# A nanobody against cytoglobin, one substitution at a time

One glutamate on a helix of cytoglobin, the heme protein that is our target, is hydrogen-bonded by four residues of the starting nanobody. Nothing here is measured: structures and outcomes alike are computed predictions.

The target sequence is MEKVPGEMEIERRERSEELSEAERKAVQATWARLYANCEDVGVAILVRFFVNFPSAKQYFSQFKHMEEPLEMERSPQLRKHACRVMGALNTVVENLHDPEKVSSVLALVGKAHALKHKVEPVYFKILSGVILEVIAEEFANDFPPETQRAWAKLRGLIYSHVTAAYKEVGWVQQVPNATTPLATQPSSGP

The starting nanobody is EVQLVESGGGLVQPGGSLRLSCAASGFSISLKAMSWVRQAPGKGLEWIGRITLLGNLNYNPSLKSLVTISRDNSKNTLYLQMNSLRAEDTATYYCATESYDVPIGGVFDYWGQGTTVTVSS

Predicted complex (target, then binder):
């Protein structure tokens, strides 16, 4: 039995949030240029992330006391973590043709952060936003709307899989949800 | 703390050349996009060009034939080479860090004090 027209439109909308072949190629082409320099690019991303969102450092005992960008840039542990972040995203990008592989990789990442590291899932949204800023900055005059949409779709896909993994493991927000970002961000310390 | 210090400005005759320097401290210029901007007396800011994280160059089309941007990562220094200067190129020249703010696009975070170039006979 063929689906009714409304059901087909709903499925098309759900599938239109998946990357088309053209969108996958656009992501892969822009990504390859960044990944060729993955350590330095990853360091730029992480330093920007920690400078602009210092609360994210709370999850990293080795970094949480670092205030200066130059100190962060020089940290071997930060550089190693940058490579892990870049490598994880590279695995996702290389496998965009295989939605089940992407789902599996992101589920493992999400579950590990929820269970082992107790990281609030919003930080995946923030980090992927910083990544997108670096990409947009790098390719500003050669970053057409379809490439922008492709990266936005990938960001949404990543966050969707991560939040699904958090739900699956029974994640409970680790700080009071009404003011978690406001309480930590506007607080200027003691 | 982030600091940017421009130097190399001065008086130059029409047709002349200058190389401006921007010494950065507090961060590595290899990890940020960097721009040159100028302001002629009594005028608004005019973007000259930029160098990205990966070394890609973008120029204001109206100035492209006059300028070359480069950097020396080992000296943490950004350069602006200007050639065939004209009286209308008289301005204060600034280097700036560039970042993309998702709601409003690109913005300039940190600025130097500027270095003044005067082109006159």
């Amino acid at each position: 039995m063929e689906k009714v027209p409304g059901e087909m439109e709903i499925e098309r909308r759900e599938r239109s949030e998946e990357l088309s072949e053209a969108e996958r190629k656009a992501v892969q082409a822009t990504w390859a240029r960044l990944y060729a320099n993955c350590e330095d690019v990853g360091v730029a991303i992480l330093v920007r992330f920690f400078v602009n969102f210092p609360s994210a450092k709370q999850y990293f005992s080795q970094f949480k006391h670092m205030e200066e960008p130059l100190e962060m840039e020089r940290s071997p542990q930060l550089r190693k973590h940058a490579c892990r972040v870049m490598g994880a995203l590279n695995t996702v990008v290389e496998n965009l043709h295989d939605p089940e592989k992407v789902s599996s990789v992101l589920a493992l990442v999400g579950k590990a952060h929820a269970l082992k590291h107790k990281v609030e899932p919003v930080y995946f949204k923030i980090l992927s936003g910083v990544i997108l800023e670096v990409i947009a900055e790098e390719f500003a005059n050669d970053f057409p709307p379809e490439t922008q949409r492709a990266w936005a779709k990938l960001r949404g896909l990543i966050y969707s899989h991560v939040t699904a993994a958090y739900k699956e493991v029974g994640w409970v927000q680790q700080v009071p949800n009404a003011t978690t970002p406001l309480a930590t961000q506007p607080s200027s310390g003691p | 703390e982030v600091q940017l210090v421009e130097s190399g400005g001065g008086l130059v005759q029409p047709g002349g050349s200058l190389r401006l320097s921007c010494a950065a401290s507090g961060f590595s210029i290899s990890l940020k996009a960097m721009s040159w901007v100028r302001q002629a007396p009594g005028k608004g800011l005019e973007w000259i060009g930029r160098i990205t994280l990966l070394g890609n160059l973008n120029y204001n089309p109206s100035l492209k034939s006059l300028v070359t941007i480069s950097r020396d990562n080992s000296k943490n220094t950004l350069y602006l080479q200007m050639n065939s200067l004209r009286a209308e190129d008289t301005a204060t020249y600034y280097c700036a860090t560039e970042s993309y703010d998702v709601p409003i696009g690109g913005v300039f975070d940190y600025w130097g004090q500027g270095t003044t170039v005067t082109v006159s006979s």

Numbering runs sequentially along each chain, not by an antibody scheme. That glutamate is the target's Glu138, held by Thr52, Leu53, Leu54 and Asn56 in CDR2, the second of the binder's three recognition loops. CDR1 lies against target Asp40 and Glu73, and CDR3 near target Glu133 and Glu137. Each step makes one substitution in the incumbent, the best binder so far, and is judged against it.

Step 1. Problem: After S99A, how well is the nanobody predicted to bind? Solution: Probably less well than before. Ser99 in CDR3 only grazes target Glu137, yet the alanine variant cannot be placed reliably. The hydroxyl may matter, though so faint a contact hardly explains the loss.

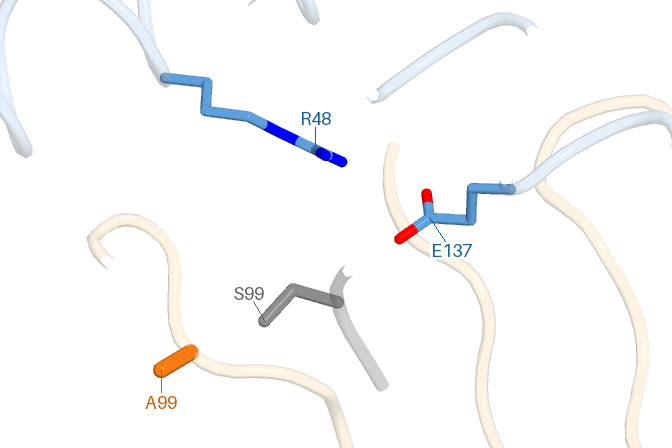
S99A laid onto the earlier pose, with the old side chain gray, the new one orange, and target Arg48 and Glu137 blue. In every panel, a dashed line is a polar contact in that particular model; the text counts only contacts that most of the models share.

Step 2. Problem: Would T52I be a gain or a loss for binding? Solution: A large predicted loss. Thr52 in CDR2 rests against target Glu138 and hydrogen-bonds to it. Isoleucine is similarly branched but has no hydroxyl for the carboxylate, which may be why no dependable pose emerges.

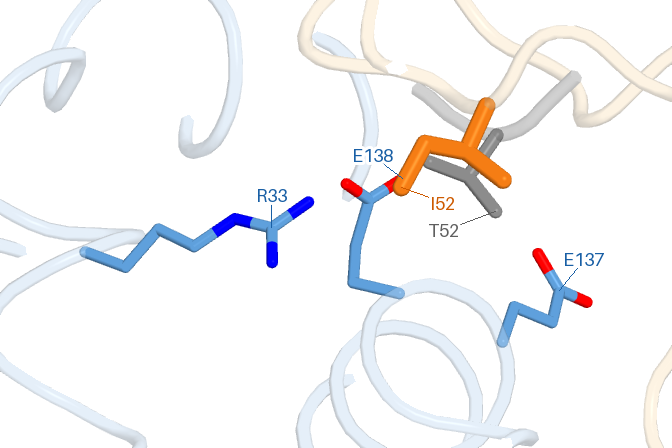
T52I beside target Arg33, Glu137 and Glu138.

Step 3. Problem: Does predicted binding rise after K32I? Solution: No, it falls. Lys32 in CDR1 sits near target Arg48, so removing its positive charge looks attractive, but isoleucine leaves the binder's placement uncertain. The contacts do not explain this; perhaps lysine suits the largely acidic site.

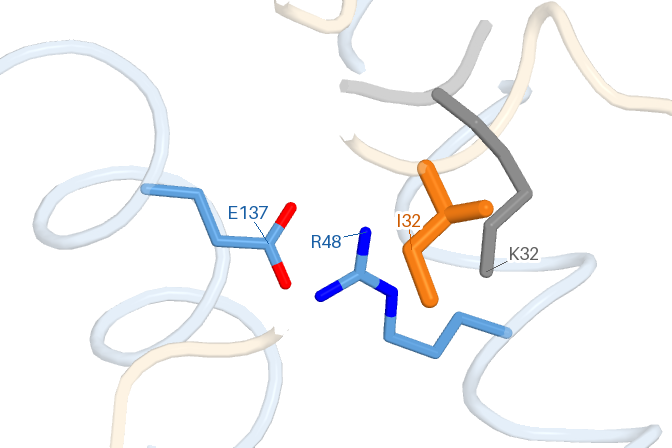
K32I with target Arg48 and Glu137.

Step 4. Problem: How well should the nanobody bind after T52R? Solution: Far less well, by prediction. Arginine might seem a natural partner for target Glu138, but the variant has no convincing pose. As with isoleucine, the likely cost is replacing a compact hydrogen-bond donor with something too bulky.

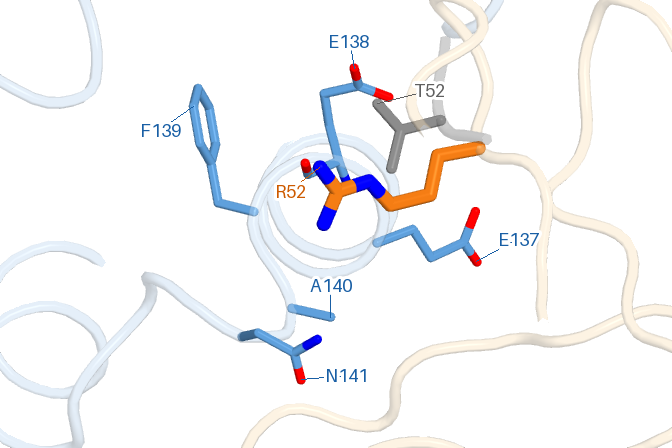
T52R alongside target residues Glu137 through Asn141.

Step 5. Problem: Is P103Y a gain or a loss for binding? Solution: A predicted gain. Pro103 in CDR3 has no consistent partner, whereas tyrosine lies against Gly6 near the target's N-terminus. The added surface may help, as may freeing the loop from proline's constraint. This variant becomes the incumbent.

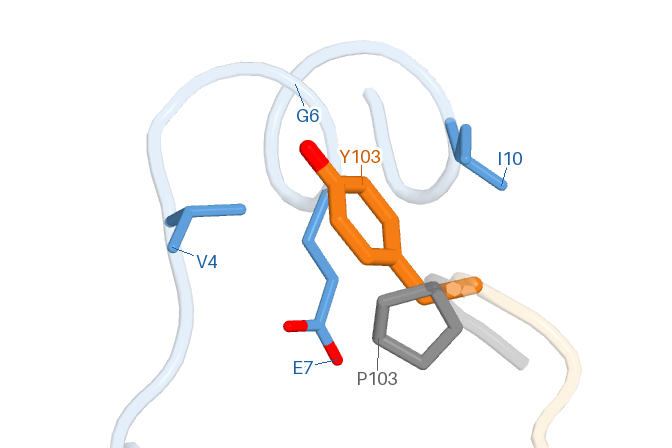
P103Y with target Val4, Gly6, Glu7 and Ile10, the old binder laid onto the new pose.

Step 6. Problem: Does modelled binding rise after D101R? Solution: Yes, and by a lot. Asp101 in CDR3 holds a negative charge close to target Glu133. Arginine only brushes that glutamate and target Asn52, so relief from repulsion is a likelier explanation than any new bond. D101R is carried forward.

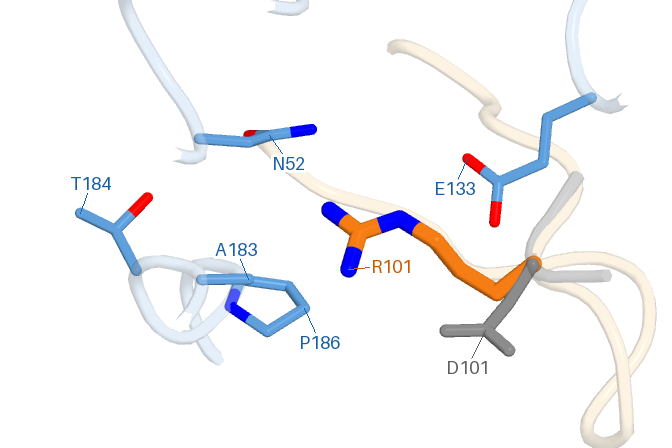
D101R with target Asn52, Glu133, Ala183, Thr184 and Pro186.

Step 7. Problem: After G106F, how well is the nanobody expected to bind? Solution: Probably better than before. Gly106 in CDR3 makes no lasting contact, while phenylalanine settles against target Glu137 and Ala140. Binder Tyr100 also gains packing with target Glu133, though binder Ala33 loses its contact with Glu137. The ring plausibly covers exposed nonpolar surface, and it joins the incumbent.

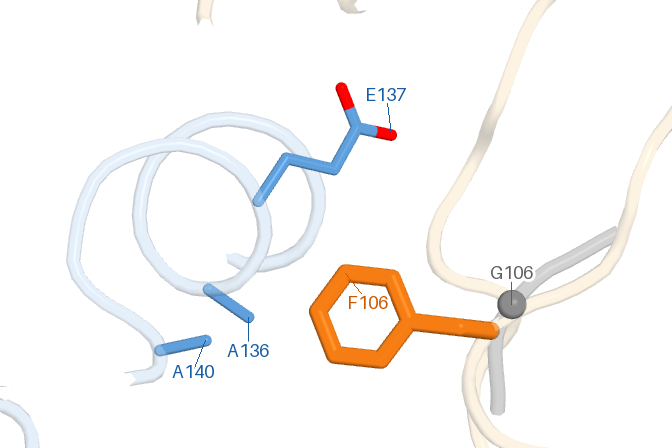
G106F beside target Ala136, Glu137 and Ala140.

Step 8. Problem: Would S28R help or hurt binding? Solution: Neither, in the prediction. Ser28 in CDR1 hydrogen-bonds to target Glu73 through both backbone and side chain. Arginine keeps the backbone bond, leans on Glu73 and bonds to its backbone, while binder Val2 meets target Pro69. Repulsion from target Arg74 and Arg79 may offset these additions, and serine stays.

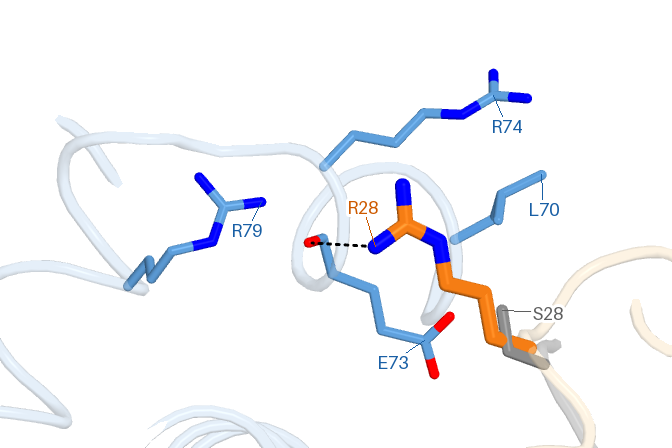
S28R with target Leu70, Glu73, Arg74 and Arg79.

Step 9. Problem: Does computed binding rise after S28N? Solution: No, it stays flat. Asparagine, also small and polar, reproduces both of serine's hydrogen bonds to target Glu73. Binder Leu31 loses contact with target Ala44 at no evident cost, and the incumbent stands.

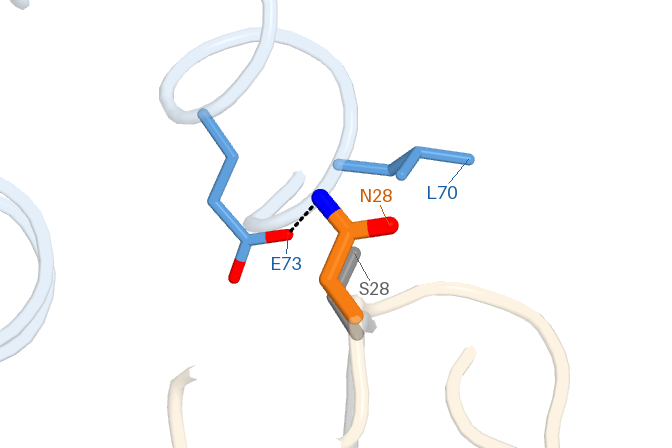
S28N beside target Leu70 and Glu73.

Step 10. Problem: How well is the nanobody predicted to bind after Y100K? Solution: Probably far less well. Tyr100 in CDR3 lies across target Glu133, Ala136 and Glu137, with a backbone hydrogen bond to the last. Lysine merely skims target Arg48, Asn52 and Glu133. Binder Arg50 gains a bond to the Glu137 backbone, but binder Val102 loses its bond to Glu133 and binder Phe106 loses its packing. The ring appears to seat the whole loop in a way that an opposite charge cannot.

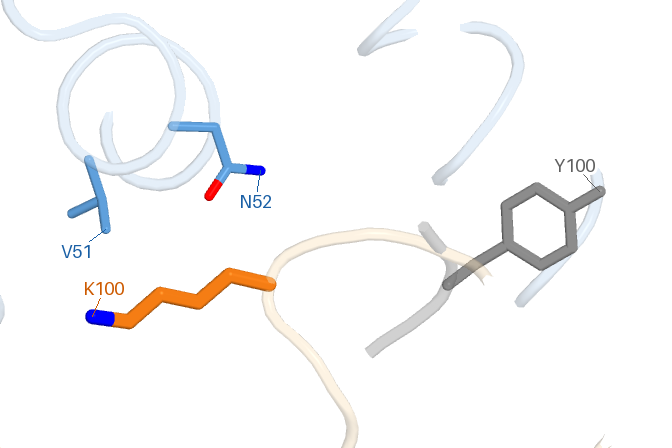
Y100K with target Val51 and Asn52, the old binder laid onto the new pose.

Step 11. Problem: Would V102L be a gain or a loss for binding? Solution: A modelled gain. Val102 in CDR3 touches target Glu133 and bonds to it through the backbone. Leucine keeps both interactions and also reaches target Gly129, probably filling space that glycine leaves on the helix. Although binder Leu31 loses contact with target Ala44, V102L is kept.

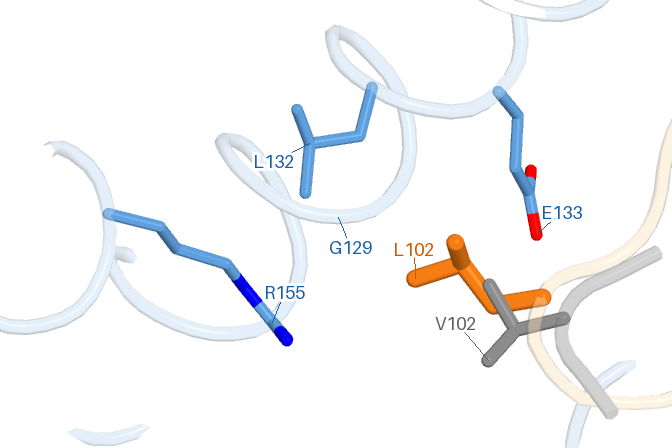
V102L with target Gly129, Leu132, Glu133 and Arg155.

Step 12. Problem: Does predicted binding rise after F27I? Solution: No, it stays level. Phe27 in CDR1 lightly touches target Pro69, Leu70 and Glu73; isoleucine grazes only the first two, and the pose shifts. Binder Ser28 loses its backbone bond to Glu73 but meets Leu70, binder Ser30 bonds to Glu73, and binder Leu31 trades target Asp40 for Val43. The exchanges seem to cancel, and phenylalanine stays.

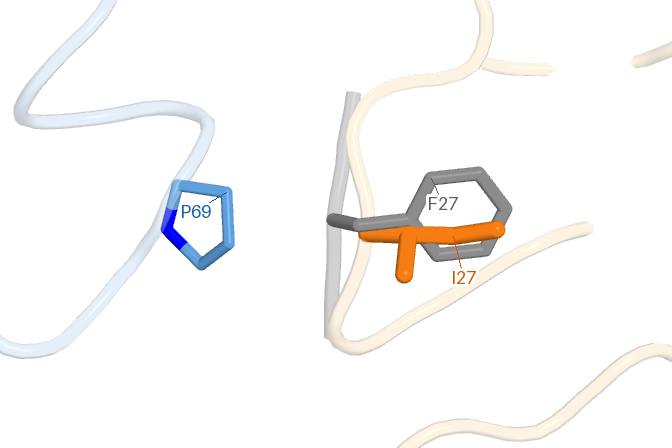
F27I near target Pro69, the old binder laid onto the new pose.

Step 13. Problem: After D109E, how well is the nanobody expected to bind? Solution: Probably about as well as before. Asp109 in CDR3 just reaches target Ser187, and the longer glutamate adds only a glancing contact with target Asn52. The charge is unchanged, as is the incumbent.

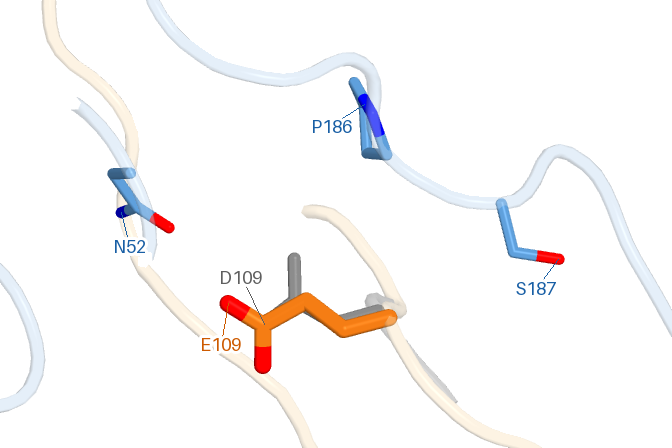
D109E with target Asn52, Pro186 and Ser187.

Step 14. Problem: Is L31K a gain or a loss for binding? Solution: Neither one is predicted. Leu31 in CDR1 rests on target Asp40 and Glu73. Lysine keeps these contacts, adds target Val43 and Ala44, and forms a salt bridge with Asp40. Nearby target Arg79 and the cost of shedding water may cancel the benefit, and leucine remains.

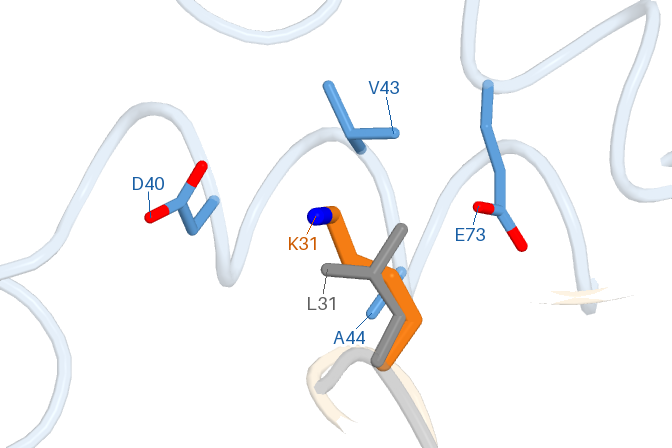
L31K with target Asp40, Val43, Ala44 and Glu73.

Step 15. Problem: Does modelled binding rise after R101K? Solution: No, it holds steady. Both side chains brush target Asn52 and Glu133. Arginine's faint contacts with target Ala183 and Thr184 disappear, while binder Asp109 and Tyr110 meet target Pro186. The tie fits the idea that charge matters more than shape here. Arginine stays.

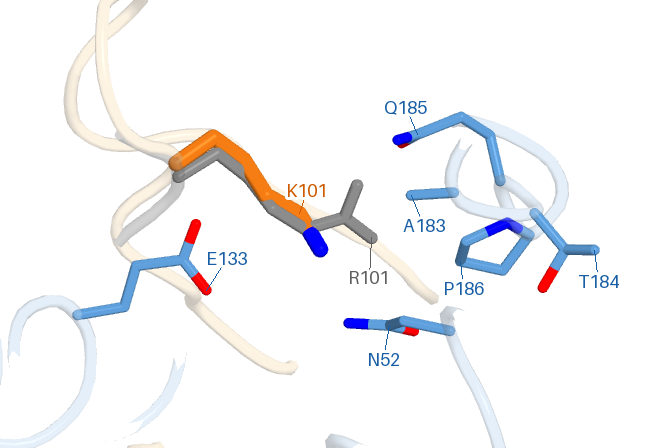
R101K with target Asn52, Glu133 and Ala183 through Pro186.

Step 16. Problem: How well is the nanobody predicted to bind after V107A? Solution: Probably about as well as before. Val107 in CDR3 sits against target Pro186, a contact the shorter alanine gives up. A new hydrogen bond between the backbones of binder Asp109 and target Ser187 may compensate. The incumbent keeps valine.

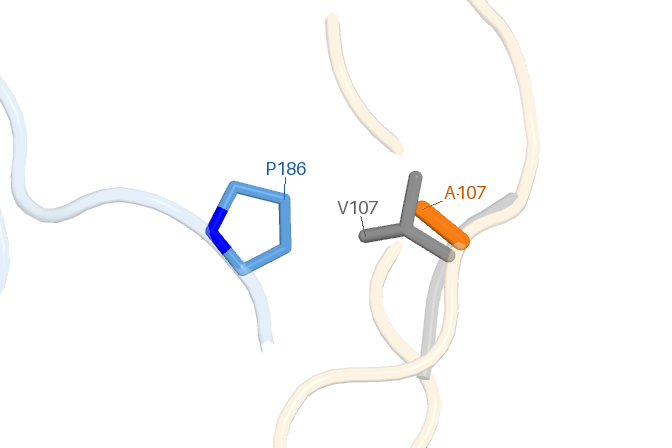
V107A beside target Pro186.

Step 17. Problem: Would S99T help or hurt binding? Solution: Neither, as computed. Serine and threonine both graze target Arg48 and Glu137. Since alanine fares worse, their shared hydroxyl may be useful, perhaps in shaping CDR3. Serine is retained.

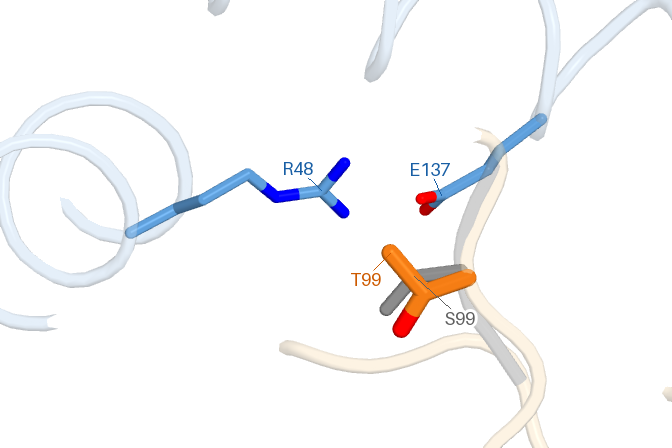
S99T with target Arg48 and Glu137.

Step 18. Problem: Does predicted binding rise after S28F? Solution: No, it stays flat. Phenylalanine exchanges serine's side-chain hydrogen bond for packing against target Leu70, Glu73 and Arg74. The backbone bond to Glu73 survives every substitution tried here, which may explain the position's tolerance. The incumbent stands.

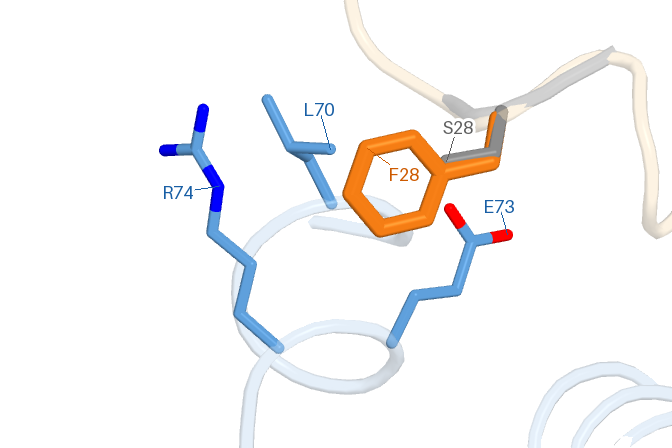
S28F with target Leu70, Glu73 and Arg74.

The best design overall is the incumbent from step 11, carrying D101R/V102L/P103Y/G106F. It is predicted to bind far better than the start, with a confidently modelled interface.

Its sequence is EVQLVESGGGLVQPGGSLRLSCAASGFSISLKAMSWVRQAPGKGLEWIGRITLLGNLNYNPSLKSLVTISRDNSKNTLYLQMNSLRAEDTATYYCATESYRLYIGFVFDYWGQGTTVTVSS

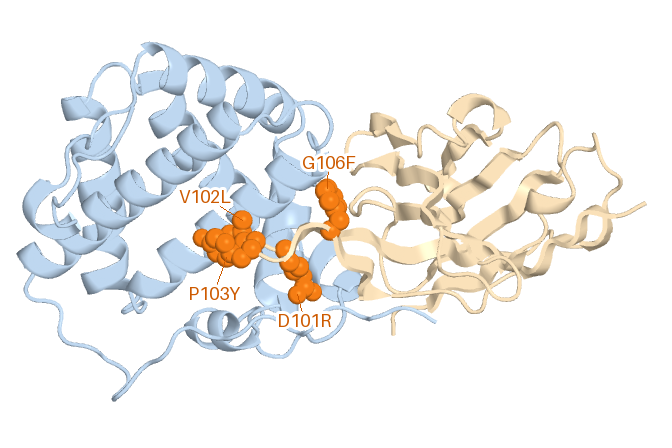
The final complex, with cytoglobin pale blue, the nanobody pale orange and the side chains of D101R/V102L/P103Y/G106F as orange spheres.

What does cytoglobin want from a binder? The predictions favor two anchors: a small hydroxyl side chain at binder position 52, within the CDR2 network around target Glu138, and binder Tyr100 lying across target Glu133, Ala136 and Glu137. Elsewhere in CDR3 they favor serine or threonine at 99, arginine or lysine at 101, leucine at 102 and phenylalanine at 106. Tyrosine is preferred at 103, though its contact with target Gly6 is not a steady feature of the final interface.

CDR1 is more forgiving, with positions 27, 28 and 31 accepting the alternatives tried around target Glu73 and Asp40. The predictions argue against aspartate at binder position 101, alanine at 99 and isoleucine at 32. Above all, they argue against bulk at 52 and against trading either anchor for a positive charge, however acidic the neighboring target surface looks.